# Fitting an antibody to a Pseudomonas DUF551 protein

How does an antibody grip a surface where greasy aromatic rings sit among charges of both signs? It has to cover the rings while giving nearby charges and backbone groups partners to replace the water they lose. That is the problem posed by this loop-rich site on a DUF551 domain-containing protein from Pseudomonas.

The target: MSQWIKCSDRLPGDELDGMMVIVAVQHCRRGLIAEADIWRKGKRKGSFDFWSKATHWQPLPAPPDADELEQQAQHQGKAVKP

The starting antibody Fv: VH: QVQLQESGPGLVKPSETLSLTCTVSGFLSIEYSWHWVRQAPGKGLEWLGVIRVFGASKYNTPFTSRLTISVDTSKNQFSLKLSSVTAADTAVYYCARSYEKAIDHWGQGTLVTVSS VL: EIVLTQSPDFQSVTPKEKVTITCRASQSVEDFLHWYQQKPDQSPKLLIKHASTLVSGIPSRFSGSGSGTDFTLTINSLEAEDAATYYCQQTSSDTWTFGQGTKLEIK

In silico complex, binder last:
């Protein structure tokens, strides 16, 4: 489940340095938008690489679960395991 | 070592659209941002706007209604269109690259004159 | 809009002197302030990024200091080749702005 995090409540942690996140910003022509940005931890304070006025963010969704994909393949292929 | 080169007409008539292209010698990589900056004769630097390879562009407030910056990744180019020009738009136009919010490379600049 | 005011607008200086240029922001820009040099008929060149970080290849006589609203560019021993116009720039907001420039000339 995707859930917006208010930047005023918390910002990304150092583990996301150099990584893409999703930000919400008010665009001058397009209204409220969501788009990717890069989080930078900086020396003292972190910031988004492109947008200064992001109000909310969220991490990228996790990829599909490898175990779930393996179990799906097992059910389809009638696996030999008990 | 990236190189940026502006190209386009040096003379534009009032009320028409100023159109410039910046050709980049390397890839338009996603960690960089791509800017247009201008300098009227004898005046200081004025930031116009910025684009990334993806996502929305940003524009300086006076230009939000008449400036469009676009990118063509297949040609390693980004472009400026400034509509409804007047003599006040006469300037040297620079394309530029930024990394971590500092402009680290500039094109050579091209003079555009708006005159009848 | 964040306004940057440089001081002085113009300075005529003797080689080997120490030169100080200031940049004051109308509100805090943290350390998102950069300095550029523009020689006559040339493109700007980045000297100092993020208030105090000297860019590779720039002579060590250049230094930057400050944070928040008050920033300084220092040329410790002026060389003739440093005759140029110097600009500060803030990138703290989504609308980037330059100072009005400081022109240095050699006496």
């Amino acid at each position: 489940m995707s859930q917006w995090i208010k930047c005023s409540d918390r910002l990304p942690g150092d583990e996301l340095d150099g990584m893409m996140v999703i930000v919400a910003v008010q665009h001058c022509r397009r209204g409220l938008i969501a788009e990717a940005d890069i989080w930078r931890k900086g020396k003292r304070k972190g910031s988004f690489d492109f947008w200064s006025k992001a109000t909310h963010w969220q991490p990228l969704p996790a990829p599909p679960d490898a175990d779930e994909l393996e179990q799906q393949a097992q059910h389809q292929g009638k696996a030999v395991k008990p | 070592q990236v190189q940026l080169q502006e190209s386009g007409p040096g003379l534009v008539k009032p009320s028409e659209t100023l159109s410039l292209t910046c050709t980049v010698s390397g890839f338009l990589s996603i960690e960089y941002s791509w800017h247009w900056v201008r300098q009227a004769p004898g005046k200081g630097l004025e930031w116009l706007g910025v684009i990334r390879v993806f996502g929305a562009s940003k524009y300086n407030t006076p230009f939000t209604s008449r400036l469009t910056i676009s990118v063509d990744t297949s040609k390693n180019q980004f472009s400026l269109k400034l509509s409804s020009v007047t003599a006040a738009d006469t300037a040297v136009y620079y394309c530029a690259r930024s990394y971590e919010k500092a402009i680290d490379h500039w094109g050579q600049g091209t003079l555009v004159t708006v005159s009848s | 809009e964040i306004v940057l005011t440089q001081s002085p607008d113009f300075q005529s200086v003797t080689p080997k002197e120490k030169v100080t240029i200031t940049c004051r922001a109308s509100q805090s820009v943290e350390d998102f302030l950069h300095w550029y040099q523009q020689k006559p008929d040339q493109s700007p060149k980045l000297l100092i990024k993020h208030a105090s970080t000297l860019v590779s290849g720039i002579p060590s006589r250049f230094s930057g200091s400050g944070s928040g609203t008050d920033f300084t560019l220092t040329i410790n021993s002026l060389e003739a080749e440093d005759a140029a116009t110097y600009y500060c720039q803030q990138t703290s907001s989504d609308t980037w702005t330059f100072g009005q420039g400081t022109k240095l000339e050699i006496k």

Every structure and outcome here is inferred from a model's assessment of the predicted interface, rather than measured. Numbering runs sequentially along each chain. Antibody residues are marked heavy or light, and all others belong to the target. Each trial modifies the incumbent, the best design so far.

## 1. Heavy A56D, K58Q and K101N

In CDR-H2, heavy Ala56 hydrogen-bonds through its backbone to target Glu35, while heavy Lys58 lies against Phe50 and Trp51 and bonds to the Phe50 backbone. In CDR-H3, heavy Lys101 touches Asp49 and bonds to Ser52 and the Phe48 backbone.

Replacing all three is predicted to be severely damaging. No reliable pose emerges, though removing positive charges and adding an acid may suit this acidic neighbourhood poorly.

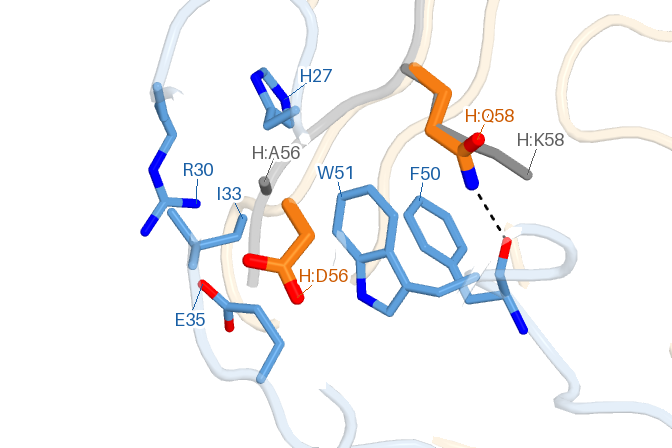
Heavy A56D and K58Q, old side chains gray and new ones orange, with target Glu35, Phe50 and Trp51 in blue. Here and below, any dashes link polar atoms that lie close in one sampled model; a bond that most other predictions lack is treated as absent in the text.

## 2. Heavy K101L, light S92L and D94L

Leucines now replace heavy Lys101 and two CDR-L3 residues. Light Ser92 bonds through its backbone to target Ser52; light Asp94 rests against Trp51 and bonds to the backbone of Ser52 and Lys53.

By the model, binding becomes far less likely, and the antibody cannot be placed confidently. Leucine's inability to make side-chain hydrogen bonds is a plausible cause.

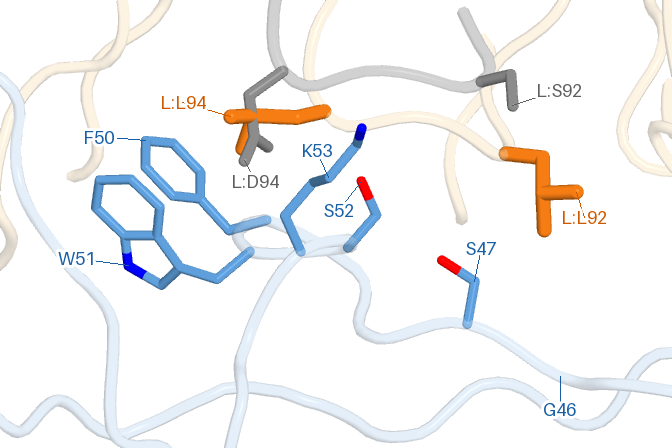
Light S92L and D94L beside target Trp51, Ser52 and Lys53.

## 3. Heavy K58L and Y59Q

Heavy Lys58 covers the target's aromatic pair, Phe50 and Trp51, and heavy Tyr59 leans on Arg29.

The prediction for these substitutions is strongly damaging, with no dependable pose. Leucine may preserve lysine's greasy contact while forfeiting its hydrogen bond, but losing the tyrosine ring could matter as much.

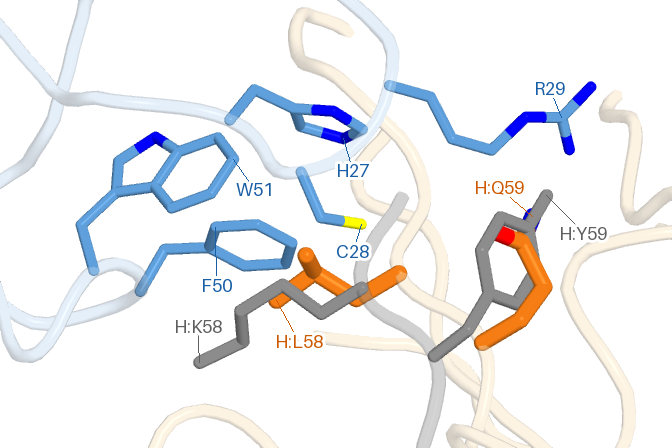
Heavy K58L and Y59Q with target Arg29, Phe50 and Trp51.

## 4. Heavy R52Y and Y59L, light S93L

Heavy Arg52, in CDR-H2, forms salt bridges with target Glu35 and Asp37, bonds to the Ala36 backbone and touches Phe50. Heavy Tyr59 meets Arg29, while light Ser93 in CDR-L3 only grazes Ser52.

This variant is much less likely to bind, by the model. Its pose is uncertain, so the lost salt bridges are only a suspect.

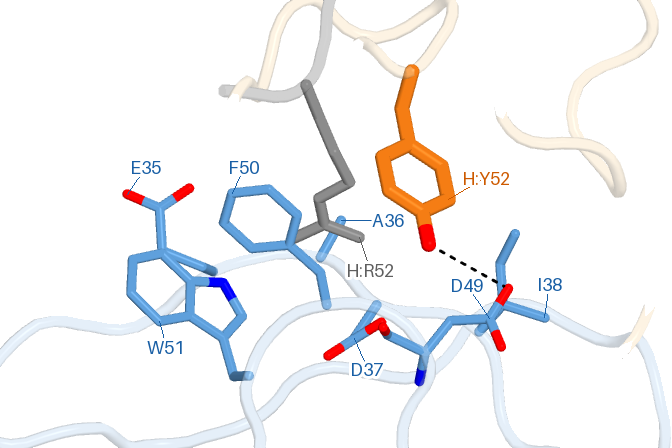
Heavy R52Y among target Glu35, Ala36, Asp37 and Phe50.

## 5. Heavy K101R, light E30D

Both substitutions conserve charge. Heavy Lys101 bonds to target Phe48 and Ser52, and light Glu30 in CDR-L1 pairs with Lys45.

The combination is predicted to be advantageous and becomes the incumbent. Heavy Arg101 bonds to the backbone of Phe48 and Asp49, and light Asp30 keeps the salt bridge. Contacts appear at Arg40 and Ser47, while heavy Phe54 leaves Met20 and Ala36. The loops may settle better, but neither substitution can claim the credit alone.

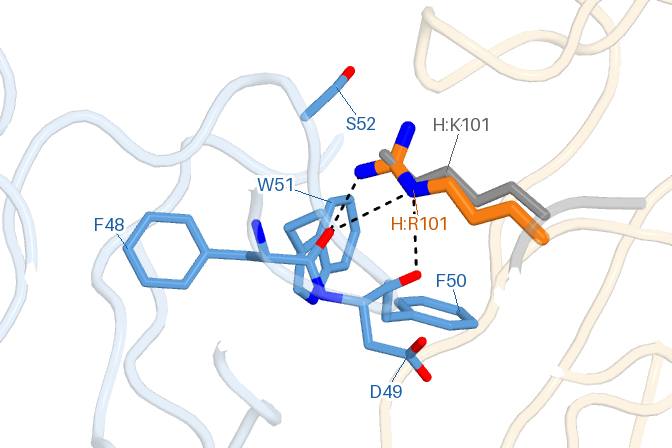
Heavy K101R beside target Phe48, Asp49 and Ser52.

## 6. Heavy S57A

Heavy Ser57, in CDR-H2, uses its backbone to hydrogen-bond with target His27.

Removing its hydroxyl makes binding more likely, by the model, and we carry alanine forward. The backbone bond survives, heavy Ala56 now touches His27, and heavy Phe54 regains Met20 and Ala36. The benefit seems indirect, perhaps a better seating of the loop.

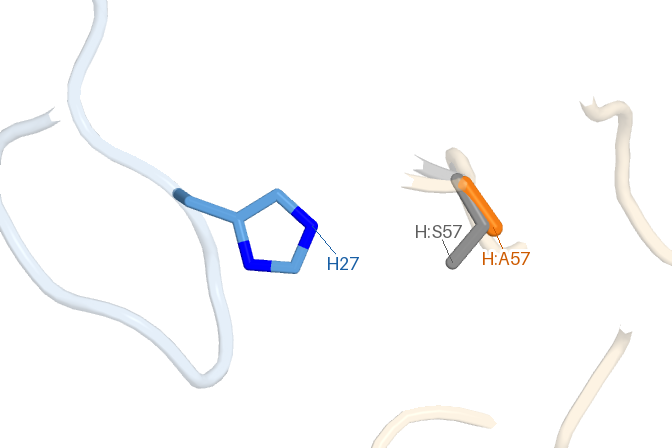
Heavy S57A next to target His27.

## 7. Heavy V50L and K58I, light D94W

These positions surround the target's aromatic pair. Heavy Val50 in CDR-H2 touches Phe50, heavy Lys58 touches both rings, and light Asp94 holds Trp51 through Lys53.

Together the substitutions are predicted to be highly damaging, leaving no trustworthy pose. Crowding and lost hydrogen bonds are both possible explanations.

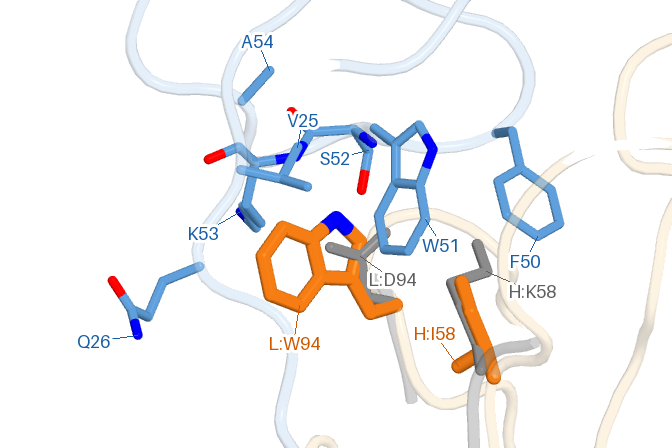
Light D94W and heavy K58I around target Phe50, Trp51, Ser52 and Lys53.

## 8. Heavy A56W, light D30W

Heavy Ala56 sits against target His27 and Arg30, and light Asp30 pairs with Lys45.

With tryptophan at both positions, the model finds binding less likely. Heavy Trp56 keeps the old contacts and reaches Ile33; light Trp30 touches Lys45 without a salt bridge. The added surface may not repay the lost charge pairing.

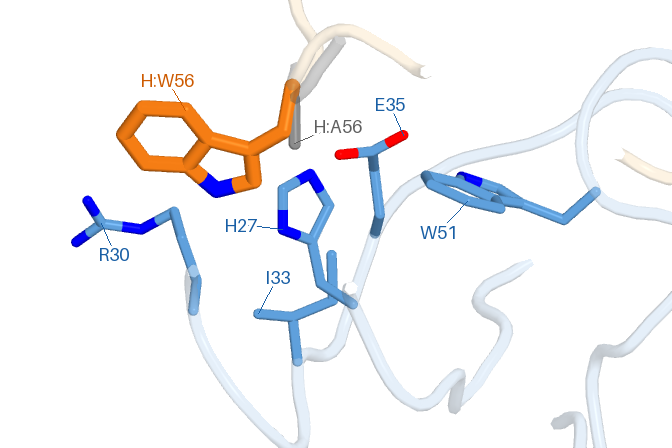
Heavy A56W with target His27, Arg30, Ile33 and Glu35.

## 9. Heavy E100W

Heavy Glu100, in CDR-H3, forms a salt bridge with target Arg40.

Tryptophan is predicted to be tolerated, with little change, so the incumbent stays. The ring lies against Arg40 and Asp49, and heavy Arg101 gains a bond to Ser47. These contacts apparently offset the missing salt bridge.

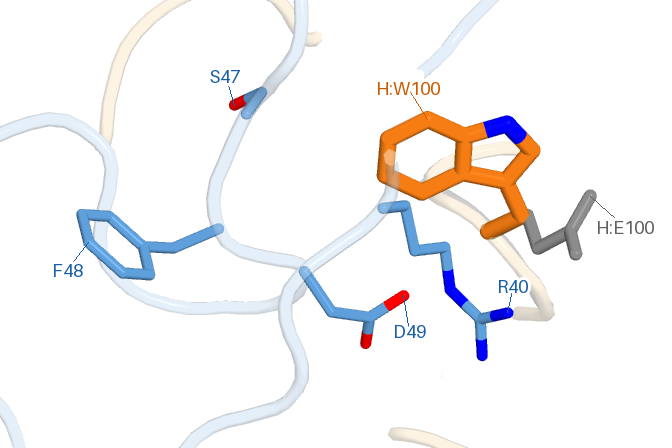
Heavy E100W near target Arg40, Ser47 and Asp49.

## 10. Heavy E100Q and R101A, light D94L

Here we neutralize three charges: heavy Glu100 at target Arg40, heavy Arg101 at the Phe48 and Asp49 backbone, and light Asp94 at Trp51 through Lys53.

Binding is far less likely, by the model. Heavy Gln100 and light Leu94 still touch the target but lose their polar interactions, and heavy Ala101 makes no lasting contact. The light Asp30 salt bridge also disappears. Contact alone probably cannot replace this polar network.

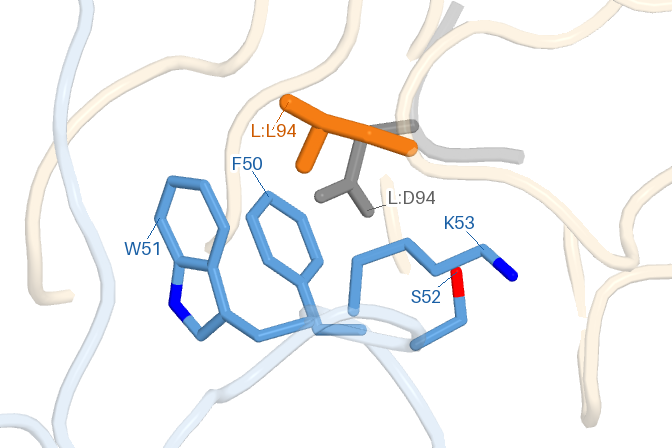
Light D94L against target Trp51, Ser52 and Lys53.

## 11. Heavy V50F and F54L

Within CDR-H2, heavy Val50 meets target Phe50, and heavy Phe54 covers Met20 and Ala36.

This pair is predicted to be damaging. The new ring still touches target Phe50, but heavy Leu54 finds no steady partner, heavy Arg52 loses Asp37, and heavy Lys58 no longer lies against Phe50. Either added bulk or reduced reach could be unsettling the loop.

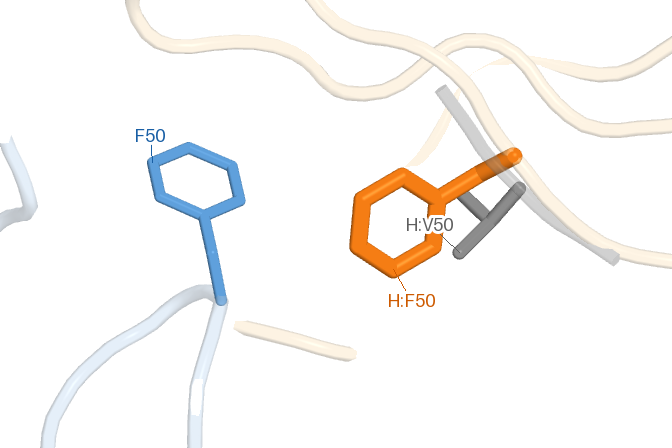
Heavy V50F beside target Phe50.

## 12. Heavy R52H

Heavy Arg52, the partner of target Glu35, Ala36, Asp37 and Phe50, now changes alone.

The model makes the histidine variant far less likely to bind. It hydrogen-bonds to Glu35 and touches Phe50, but the salt bridges and the Ala36 bond vanish. Shorter and mostly neutral, histidine probably cannot span the acids, a limitation in charge that the earlier tyrosine shares.

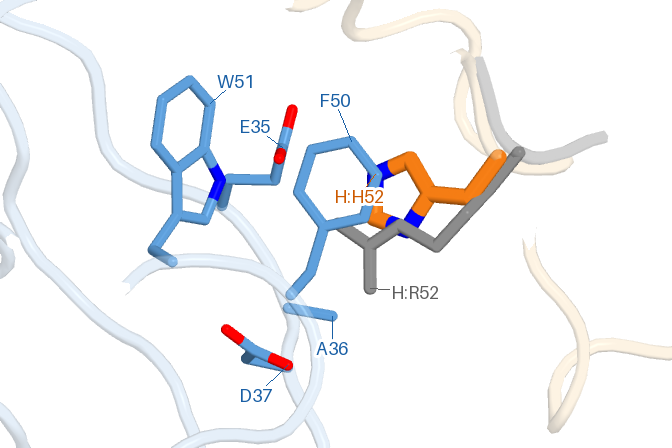
Heavy R52H with target Glu35, Ala36, Asp37 and Phe50.

## 13. Heavy R101L

Heavy Arg101 donates hydrogen bonds to the backbone of target Phe48 and Asp49.

Leucine alone is predicted to be severely damaging. It merely rests against Asp49. The position seems to need a long, positively charged donor, which also fits the earlier variants containing asparagine, leucine or alanine there.

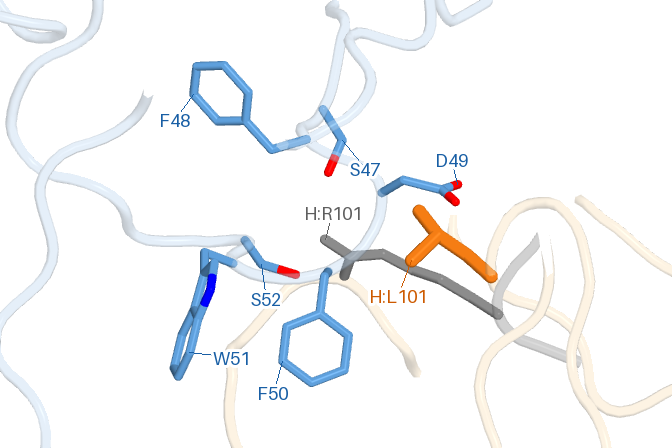
Heavy R101L beside target Phe48 and Asp49.

## 14. Heavy E100W and R101K, light S92D

Heavy Glu100 pairs with target Arg40, heavy Arg101 holds the Phe48 and Asp49 backbone, and light Ser92 bonds to Ser52.

This combination is predicted to be advantageous and takes over as incumbent. Heavy Trp100 covers Arg40, Ser47 and Asp49, while the restored heavy Lys101 bonds to Ser47, Ser52 and the Phe48 backbone. Light Asp92 forms salt bridges with Lys45 and Lys53. Since tryptophan alone changed little, those bridges are an attractive explanation, but the substitutions may act together.

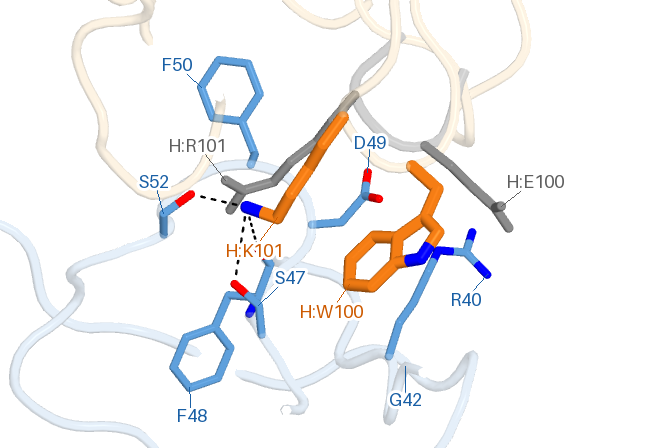
Heavy R101K and E100W among target Arg40, Ser47, Phe48, Asp49 and Ser52.

## 15. Heavy E31H

Heavy Glu31, in CDR-H1, only brushes target Ile38, Arg40 and Asp49.

Histidine is predicted to be tolerated without clear gain, and the incumbent stands. It remains just as peripheral, which probably explains the indifference.

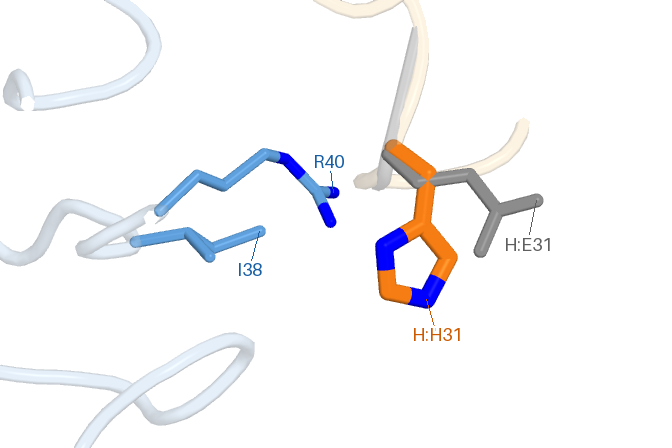
Heavy E31H near target Ile38 and Arg40.

## What this target wants

The overall best design comes from trial 14: VH: QVQLQESGPGLVKPSETLSLTCTVSGFLSIEYSWHWVRQAPGKGLEWLGVIRVFGAAKYNTPFTSRLTISVDTSKNQFSLKLSSVTAADTAVYYCARSYWKAIDHWGQGTLVTVSS VL: EIVLTQSPDFQSVTPKEKVTITCRASQSVDDFLHWYQQKPDQSPKLLIKHASTLVSGIPSRFSGSGSGTDFTLTINSLEAEDAATYYCQQTDSDTWTFGQGTKLEIK

It carries heavy S57A and E100W with light E30D and S92D. By the model, it is far more likely to bind than the starting antibody, and its interface is confidently predicted.

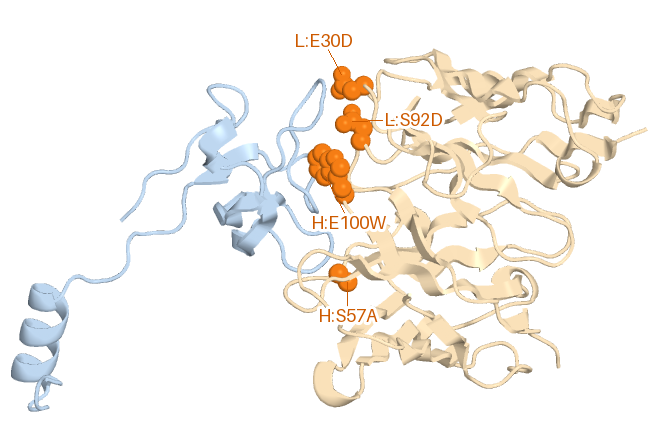
The final complex, with the target pale blue, the antibody pale orange and side chains that differ from the start as orange spheres.

The clearest predicted preferences are arginine at heavy 52, facing target Glu35 and Asp37, and lysine or arginine at heavy 101, bonding to the backbone around Phe48. Alanine is favored over serine at heavy 57, and heavy 100 accepts glutamate or tryptophan against Arg40.

Less certainly, because these positions changed in groups, the predictions favor aspartates at light 30 and 92 facing the target's lysines, and aromatic rings at heavy 54 and 59. Around target Phe50 and Trp51, they favor keeping heavy Val50, heavy Lys58 and light Asp94. They argue against crowding those rings, and against trading the surrounding hydrogen bonds for purely hydrophobic contact.